The starting design was a 64-residue helical minibinder, modelled against a DUF4178 domain-containing protein from Paenisporosarcina.

Target sequence: MDEKVNTSLEYRLYDRTSSYKPLFHYEVIDLHQVLARRECDFYVKEGTVYKQTSSAIEGEWHVIYVEKHKEGEKEKEEFNLNNTLKLEMRRFNERENYPLLQTLEFEHHIDILSRIGSVYHYINGQEWEKDSAEIDEDRRVYVLYLMETGYKMEGLNK

Starting binder sequence: SAEESYQARKYAFADKVTEVLRAGYDADALVEELIAGFTDEQRAELRTIYRVLKKVFGPLAAQQ

The two are predicted to dock like this:
């Protein structure tokens, strides 16, 4: 069935005055998108990277608490104009600017949720471990940052 | 198609489990019963979804 379950989401920013204040909100948003966002360590909007410190349900709203992680940011890249759900899988390597390993497309946020919720991923016969996940709202993509585990598939090495 | 059928069943699974968790019930046994008929790969995906649902809606914070 194609029915989406809608809910409400608010991001709250830790202020230097030791309180969380409203930052952005989404009064009507797909529940599965909220679940995927709550699995993301980072949230990028308007050139600022925020780091999730916690999340909860407060009344009828999901709340994601964040701190600024990196500001004064950042390169604008092409937006995802076709409205498909994209997940970029990138090597966690800041020096190399997080090289892209793979881009996957999905029809539903629940598929993204299952991918970013997984600790291990296999790409081209190599095992990768999740470092972190991100929702990049400026580019309209999810990002999964991965570190090689060093394990290689060995089934036929004789 | 079988893939379209699995996608629909995945949604139904998520909806059912969410309903049970929001009602305050533990869903561990229900989830294992619901996923028993799926492939190993499908079960792994559904368990990942369950773990996230349980974290968000589960009884740990408000069972009482």
């Amino acid at each position: 069935m194609d029915e989406k379950v809608n809910t409400s989401l608010e991001y709250r920013l830790y202020d230097r005055t030791s309180s969380y204040k409203p930052l952005f909100h989404y009064e009507v948003i797909d529940l599965h998108q909220v679940l995927a966002r709550r699995e993301c360590d980072f949230y990028v909007k308007e050139g600022t990277v925020y780091k999730q410190t916690s999340s909860a349900i407060e009344g009828e709203w999901h709340v994601i608490y964040v701190e600024k992680h990196k500001e004064g940011e950042k390169e604008k890249e092409e937006f995802n104009l076709n409205n498909t759900l994209k997940l970029e899988m990138r090597r966690f390597n800041e020096r190399e600017n997080y090289p892209l390993l793979q881009t996957l497309e999905f029809e539903h946020h629940i598929d993204i949720l299952s991918r970013i919720g997984s600790v291990y991923h296999y790409i081209n016969g190599q095992e990768w471990e999740k470092d972190s996940a991100e929702i990049d709202e400026d580019r309209r993509v999810y990002v999964l940052y991965l570190m090689e585990t060093g394990y290689k598939m060995e089934g036929l090495n004789k | 198609s079988a893939e379209e059928s699995y996608q629909a069943r995945k949604y139904a699974f998520a909806d059912k489990v969410t309903e049970v968790l929001r009602a305050g019930y533990d869903a561990d046994a229900l989830v294992e019963e619901l996923i028993a008929g799926f492939t190993d790969e499908q079960r792994a995906e559904l368990r990942t979804i369950y773990r996230v649902l349980k974290k968000v809606f589960g009884p740990l914070a408000a069972q009482q």

The binder sat on a largely helical face of the target, using its first and third helices. From helix 1, Lys10 formed a salt bridge with target Asp111, and Tyr11 lay against target His32, His108 and Ile110. Along helix 3, Glu45, Thr48, Ile49, Arg51 and Val52 met the target helix spanning Ile110 to Gly117. Farther on, binder Lys55 paired with target Glu39, Val56 rested on target Leu35 and Arg38, and Phe57 reached target Leu31, Ile57 and His62.

All structures and outcomes here are computed predictions of binding, not measurements.

## Round 1: V52S

Binder Val52, in helix 3, packed against target Glu39 and Leu113. Changing it to serine gave a far poorer predicted binder than the starting design, with no reliable pose. Serine is smaller and polar, so it probably failed to supply the nonpolar surface that valine presented to Leu113.

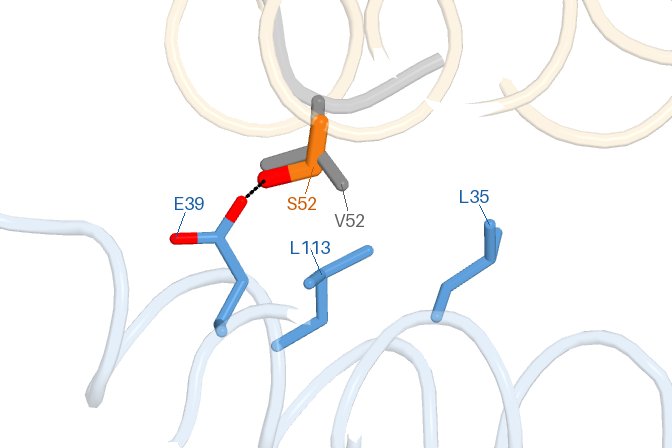
V52S near target Leu35, Glu39 and Leu113, with the old side chain gray, the new one orange and target residues blue. In every panel, a dashed line is a polar contact in that particular model; the text counts only contacts that most of the models share.

## Round 2: A14D and V52I

These mutations replaced binder Ala14, which grazed target His32 and Ile110 from helix 1, and Val52 again. The pair ranked far lower and could not be placed with confidence. Aspartate may have put a charge too near Ile110, or isoleucine's extra carbon may have crowded the site; the round could not separate them.

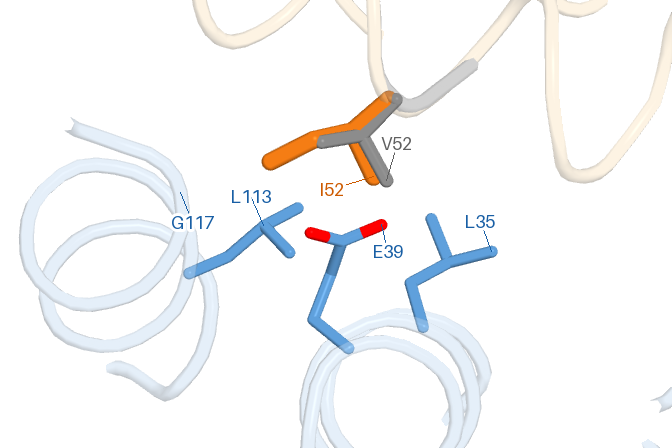
V52I with target Leu35, Glu39, Leu113 and Gly117, the variant overlaid on the earlier pose.

## Round 3: I49F

Binder Ile49 lay against target Ile110 and Ser114, one helical turn from Val52. With phenylalanine there, the design underperformed badly in silico and had no dependable pose. Both residues are hydrophobic, so the likely problem was fitting a broad, rigid ring between the helices.

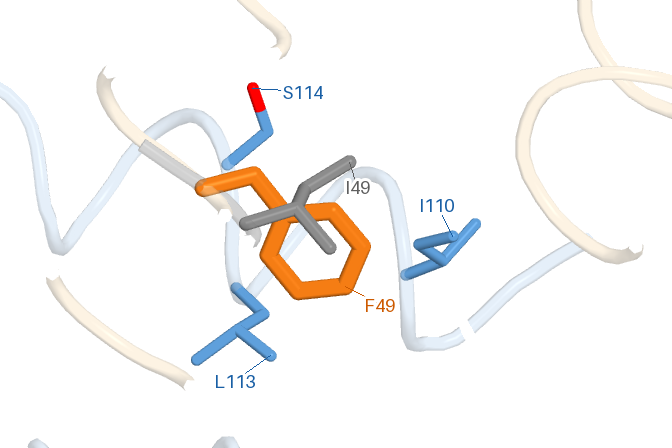
I49F beside target Ile110, Leu113 and Ser114.

## Round 4: E45Q and I49Y

Binder Glu45 hydrogen-bonded to target Ser114 and sat near the like charge of target Asp111. It became glutamine, while Ile49, on the same Ser114, became tyrosine. This was a much poorer predicted binder, and its placement was uncertain. After round 3, the aromatic ring was the natural suspect, though any benefit or cost of neutralizing Glu45 stayed hidden.

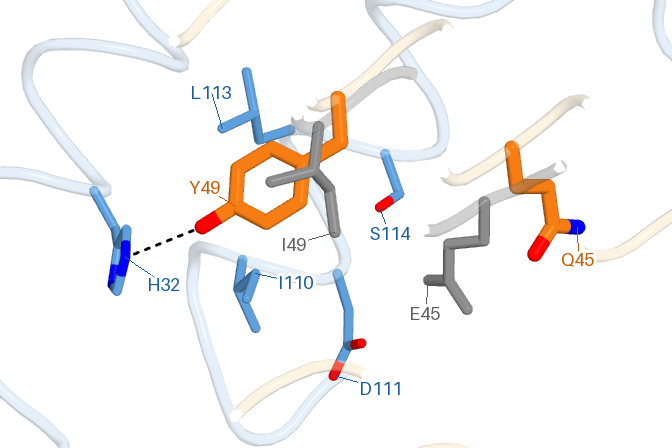
I49Y and E45Q with target His32, Ile110, Asp111, Leu113 and Ser114.

## Round 5: I49M

Methionine next took over from binder Ile49 against target Ile110 and Ser114. The variant ranked far below the running best. In a shifted pose, Met49 touched only Ile110. Binder Tyr11 traded target His32 for packing and a hydrogen bond with Asp111, while binder Thr48 and Val56 lost their packing on target Ser114 and Arg38, respectively. Even a flexible hydrophobe of similar size apparently could not stand in for isoleucine's branched shape.

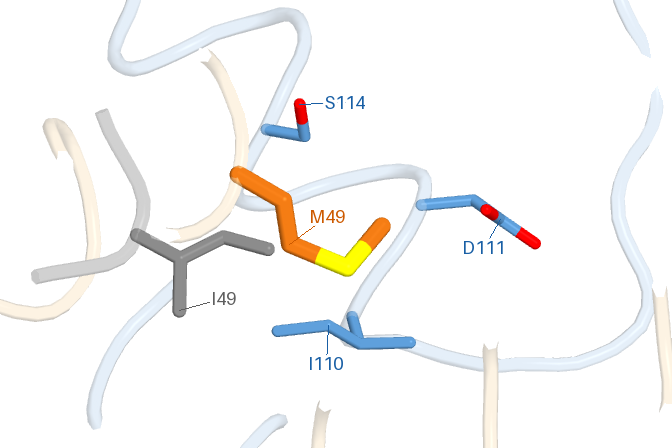
I49M near target Ile110, Asp111 and Ser114.

## Round 6: R22E and K55Q

Binder Arg22, in helix 1, had no consistent target contact, whereas Lys55 formed the salt bridge with target Glu39. Mutating both left the design well behind in silico, without a credible pose. Losing the bridge was the simplest explanation, but the charge reversal at position 22 could also have contributed.

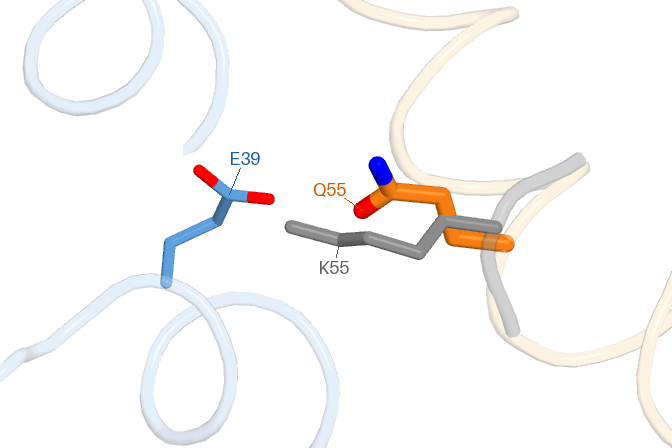
K55Q and target Glu39.

## Round 7: V52Q

Glutamine replaced binder Val52 on target Glu39 and Leu113. The outcome was a far poorer predicted binder, for which no firm pose emerged. A long polar side chain had now fared like a short one, suggesting that this spot needed compact nonpolar packing.

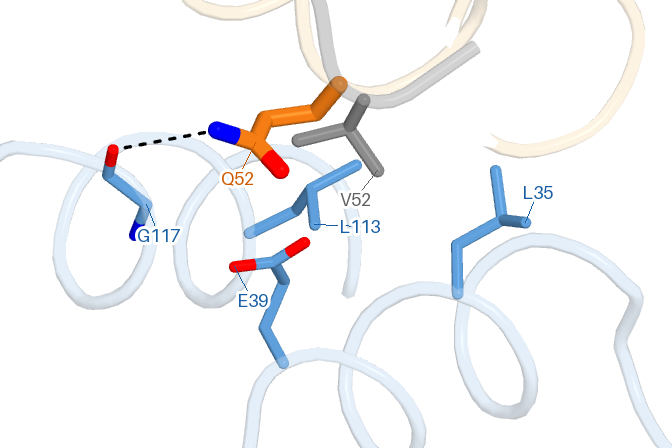
V52Q among target Leu35, Glu39, Leu113 and Gly117.

## Round 8: Q7N and A14Q

Both mutations fell in helix 1, where binder Gln7 brushed target Asp111 and Ala14 lightly touched target His32 and Ile110. Together they ranked much lower, leaving the pose unresolved. Glutamine may have been too bulky at position 14, while asparagine has less reach than glutamine and suits helices less well. Either could have mattered.

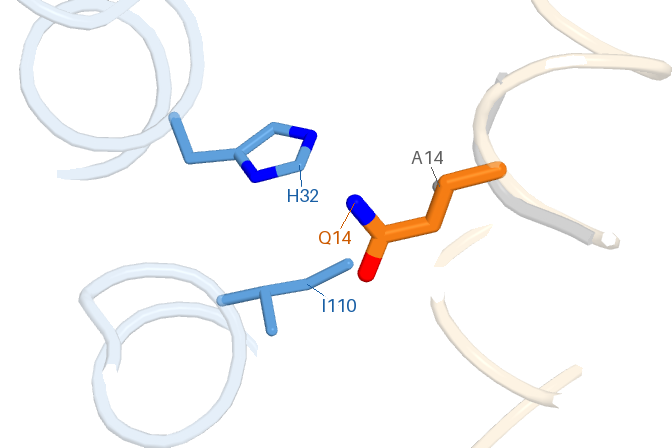
A14Q with target His32 and Ile110, the variant superposed on the earlier pose.

## Round 9: I49N

Here binder Ile49, on target Ile110 and Ser114, became asparagine. The design underperformed by a wide margin in silico, with no trustworthy placement. A polar amide was probably a poor partner for Ile110. Taken with the earlier substitutions, this suggested that both hydrophobicity and shape counted at position 49.

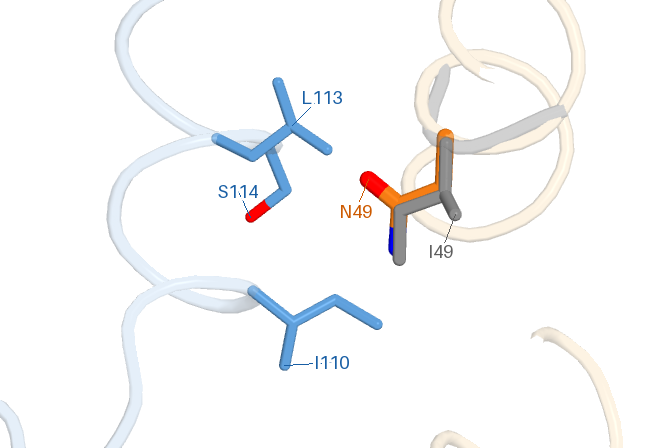
I49N with target Ile110, Leu113 and Ser114, the variant set onto the earlier pose.

## Round 10: L53I

Binder Leu53, in helix 3, made only glancing contact with target Leu35. The isoleucine variant ranked higher and became the running best. Ile53 touched Leu35 just as lightly, and the one new interaction lay elsewhere, a hydrogen bond from binder Gln7 to target Asp111. The local contacts did not explain the gain; a subtle change in how the binder's helices packed was one possibility.

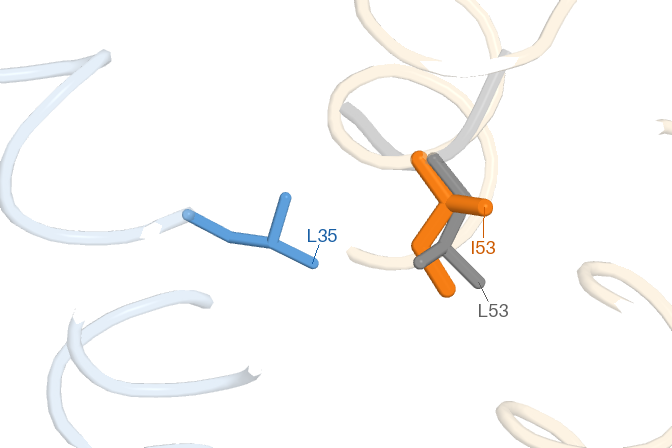
L53I next to target Leu35.

## Round 11: Y11R

In the running best, binder Tyr11 packed on target Glu3, His32, His108 and Ile110 and hydrogen-bonded to His108. Arginine ranked about level with it and was not carried forward. Arg11 kept the His108 and Ile110 interactions, gave up Glu3 and His32, and formed a salt bridge with target Asp2. Binder Ala14 settled against Ile110 and binder Asp15 hydrogen-bonded to His32, but the bond from Gln7 to Asp111 disappeared. Gains and losses seemed to cancel.

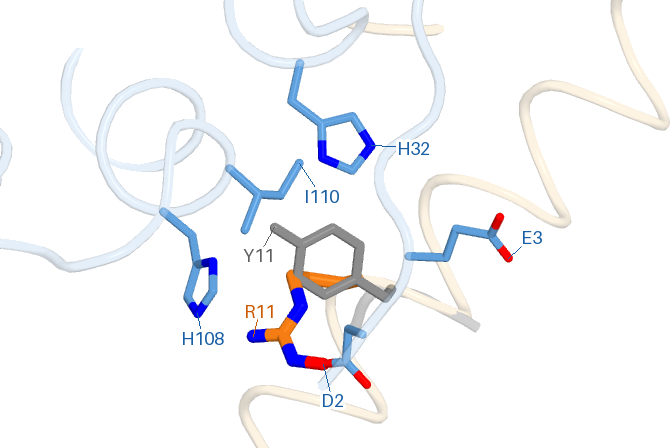
Y11R with target Asp2, Glu3, His32, His108 and Ile110.

## Round 12: K55E

This mutation reversed the charge of binder Lys55, the salt-bridge partner of target Glu39. Predicted binding was far poorer, and no convincing pose was found. Two carboxylates facing each other would be expected to repel, and unlike round 6, this round tied the loss to position 55 alone.

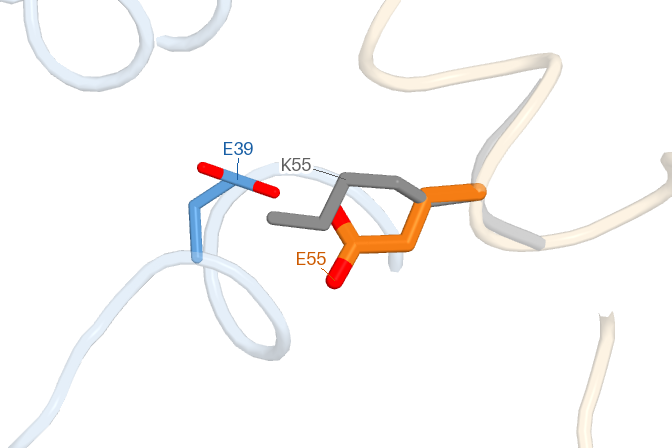
K55E and target Glu39, the variant overlaid on the earlier pose.

## Round 13: F57T

Binder Phe57 packed on target Leu31 and on the strand residues Ile57 and His62. Threonine in its place ranked far lower. Thr57 lost that whole patch and merely skimmed target Leu35. As the pose shifted, binder Ala14 met target Ile110, and Tyr11 gave up His32 and its hydrogen bond to His108, bonding to Asp111 as Gln7 let go. The large ring had probably anchored this end of the interface.

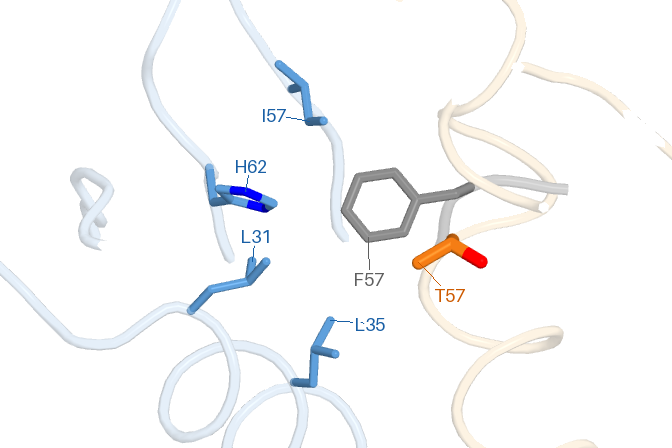
F57T with target Leu31, Leu35, Ile57 and His62.

## Round 14: T48V and K55R

Binder Thr48 rested on target Ser114 and Gly117, and Lys55 paired with target Glu39. The double mutant outperformed the running best in silico and took its place. Val48 and Arg55 kept the same partners, and the only other difference was that binder Val56 lost a contact with target Ile57. Swapping a hydroxyl for a methyl may have eased burial at position 48, and arginine may have engaged the carboxylate better, but neither mutation was tested alone.

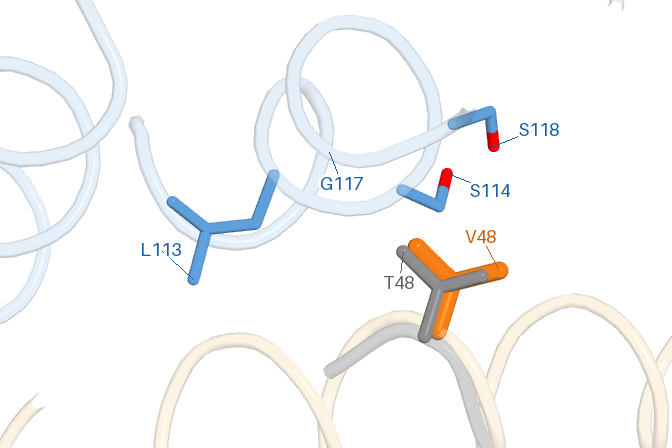
T48V with target Leu113, Ser114, Gly117 and Ser118.

## Round 15: R51K

Binder Arg51 had begun with a hydrogen bond to the backbone of target Gly117, but by now only grazed that residue. Lysine made essentially no difference to the ranking, so arginine stayed. Lys51 had no persistent target contact, which suggested that this position was contributing little direct binding in the model.

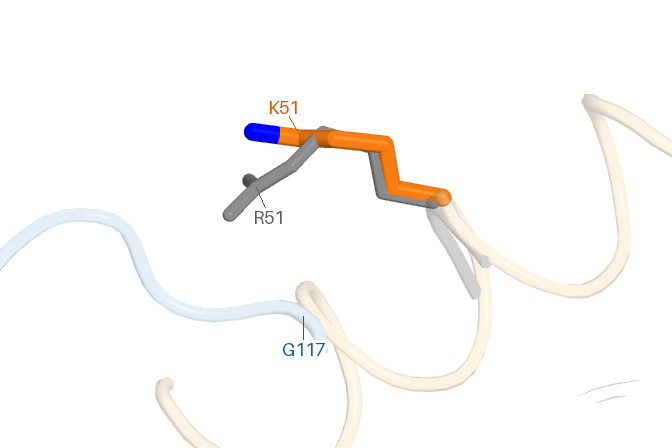
R51K near target Gly117.

## Round 16: K10R and A14D

Binder Lys10 packed on target Ile110 and formed a salt bridge with Asp111, while Ala14 sat just within reach of target His32 and Ile110. Changing both produced a much poorer predicted binder with no reliable pose. Arginine preserved the charge, so suspicion fell on Asp14, also present in round 2. Position 14 was never mutated alone, however, and arginine's greater bulk could have played a part.

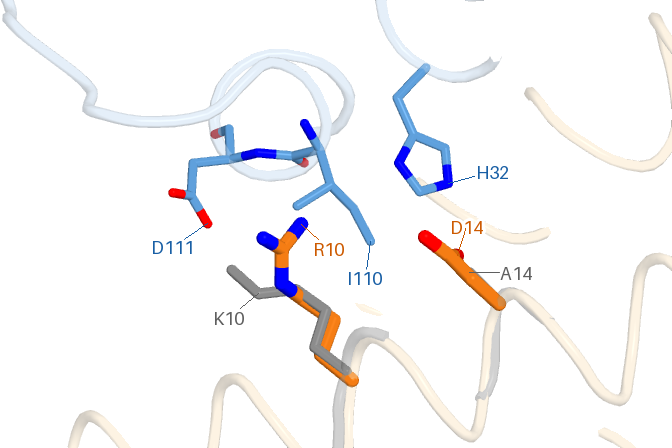
K10R and A14D with target His32, Ile110 and Asp111, the variant superposed on the earlier pose.

## The final design

The best design overall came from round 14 and carried T48V, L53I and K55R. It ranked higher than the start, and its interface was predicted with confidence.

Final binder sequence: SAEESYQARKYAFADKVTEVLRAGYDADALVEELIAGFTDEQRAELRVIYRVIKRVFGPLAAQQ

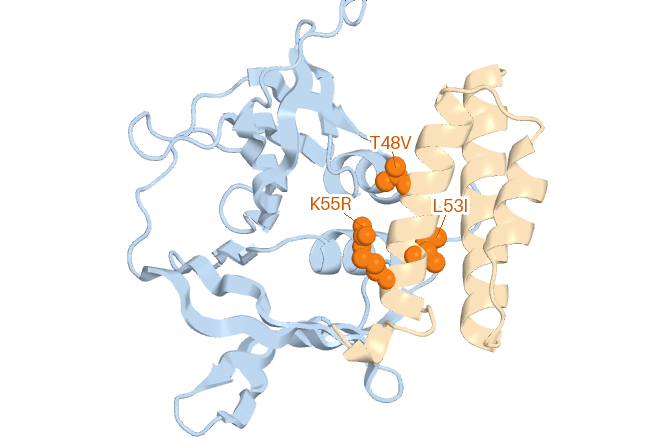
The final complex, with the target pale blue, the binder pale orange and the side chains that differ from the start as orange spheres.

The predictions favored a closely fitted nonpolar core on binder helix 3: isoleucine at 49 against target Ser114, valine at 52 by target Glu39, and a large hydrophobic ring at 57 against target Leu31, Ile57 and His62. Val56, never varied, covered target Leu35 and Arg38. Isoleucine was preferred to leucine at 53, and valine at 48 accompanied a gain shared with Arg55.

Around that core, the favored designs met the target's acids with positive side chains, at binder position 55 for Glu39 and at 10 for Asp111. Binder Gln7 and Glu45 added hydrogen bonds to target Asp111 and Ser114. There was some latitude at 11, which accepted tyrosine or arginine, and at 51, which accepted arginine or lysine.

The predictions argued against aromatic, polar or unbranched replacements at 49, polar residues at 52, a negative charge at 55 and a small side chain at 57. More tentatively, since the evidence came only from paired mutations, they favored keeping position 14 small and uncharged.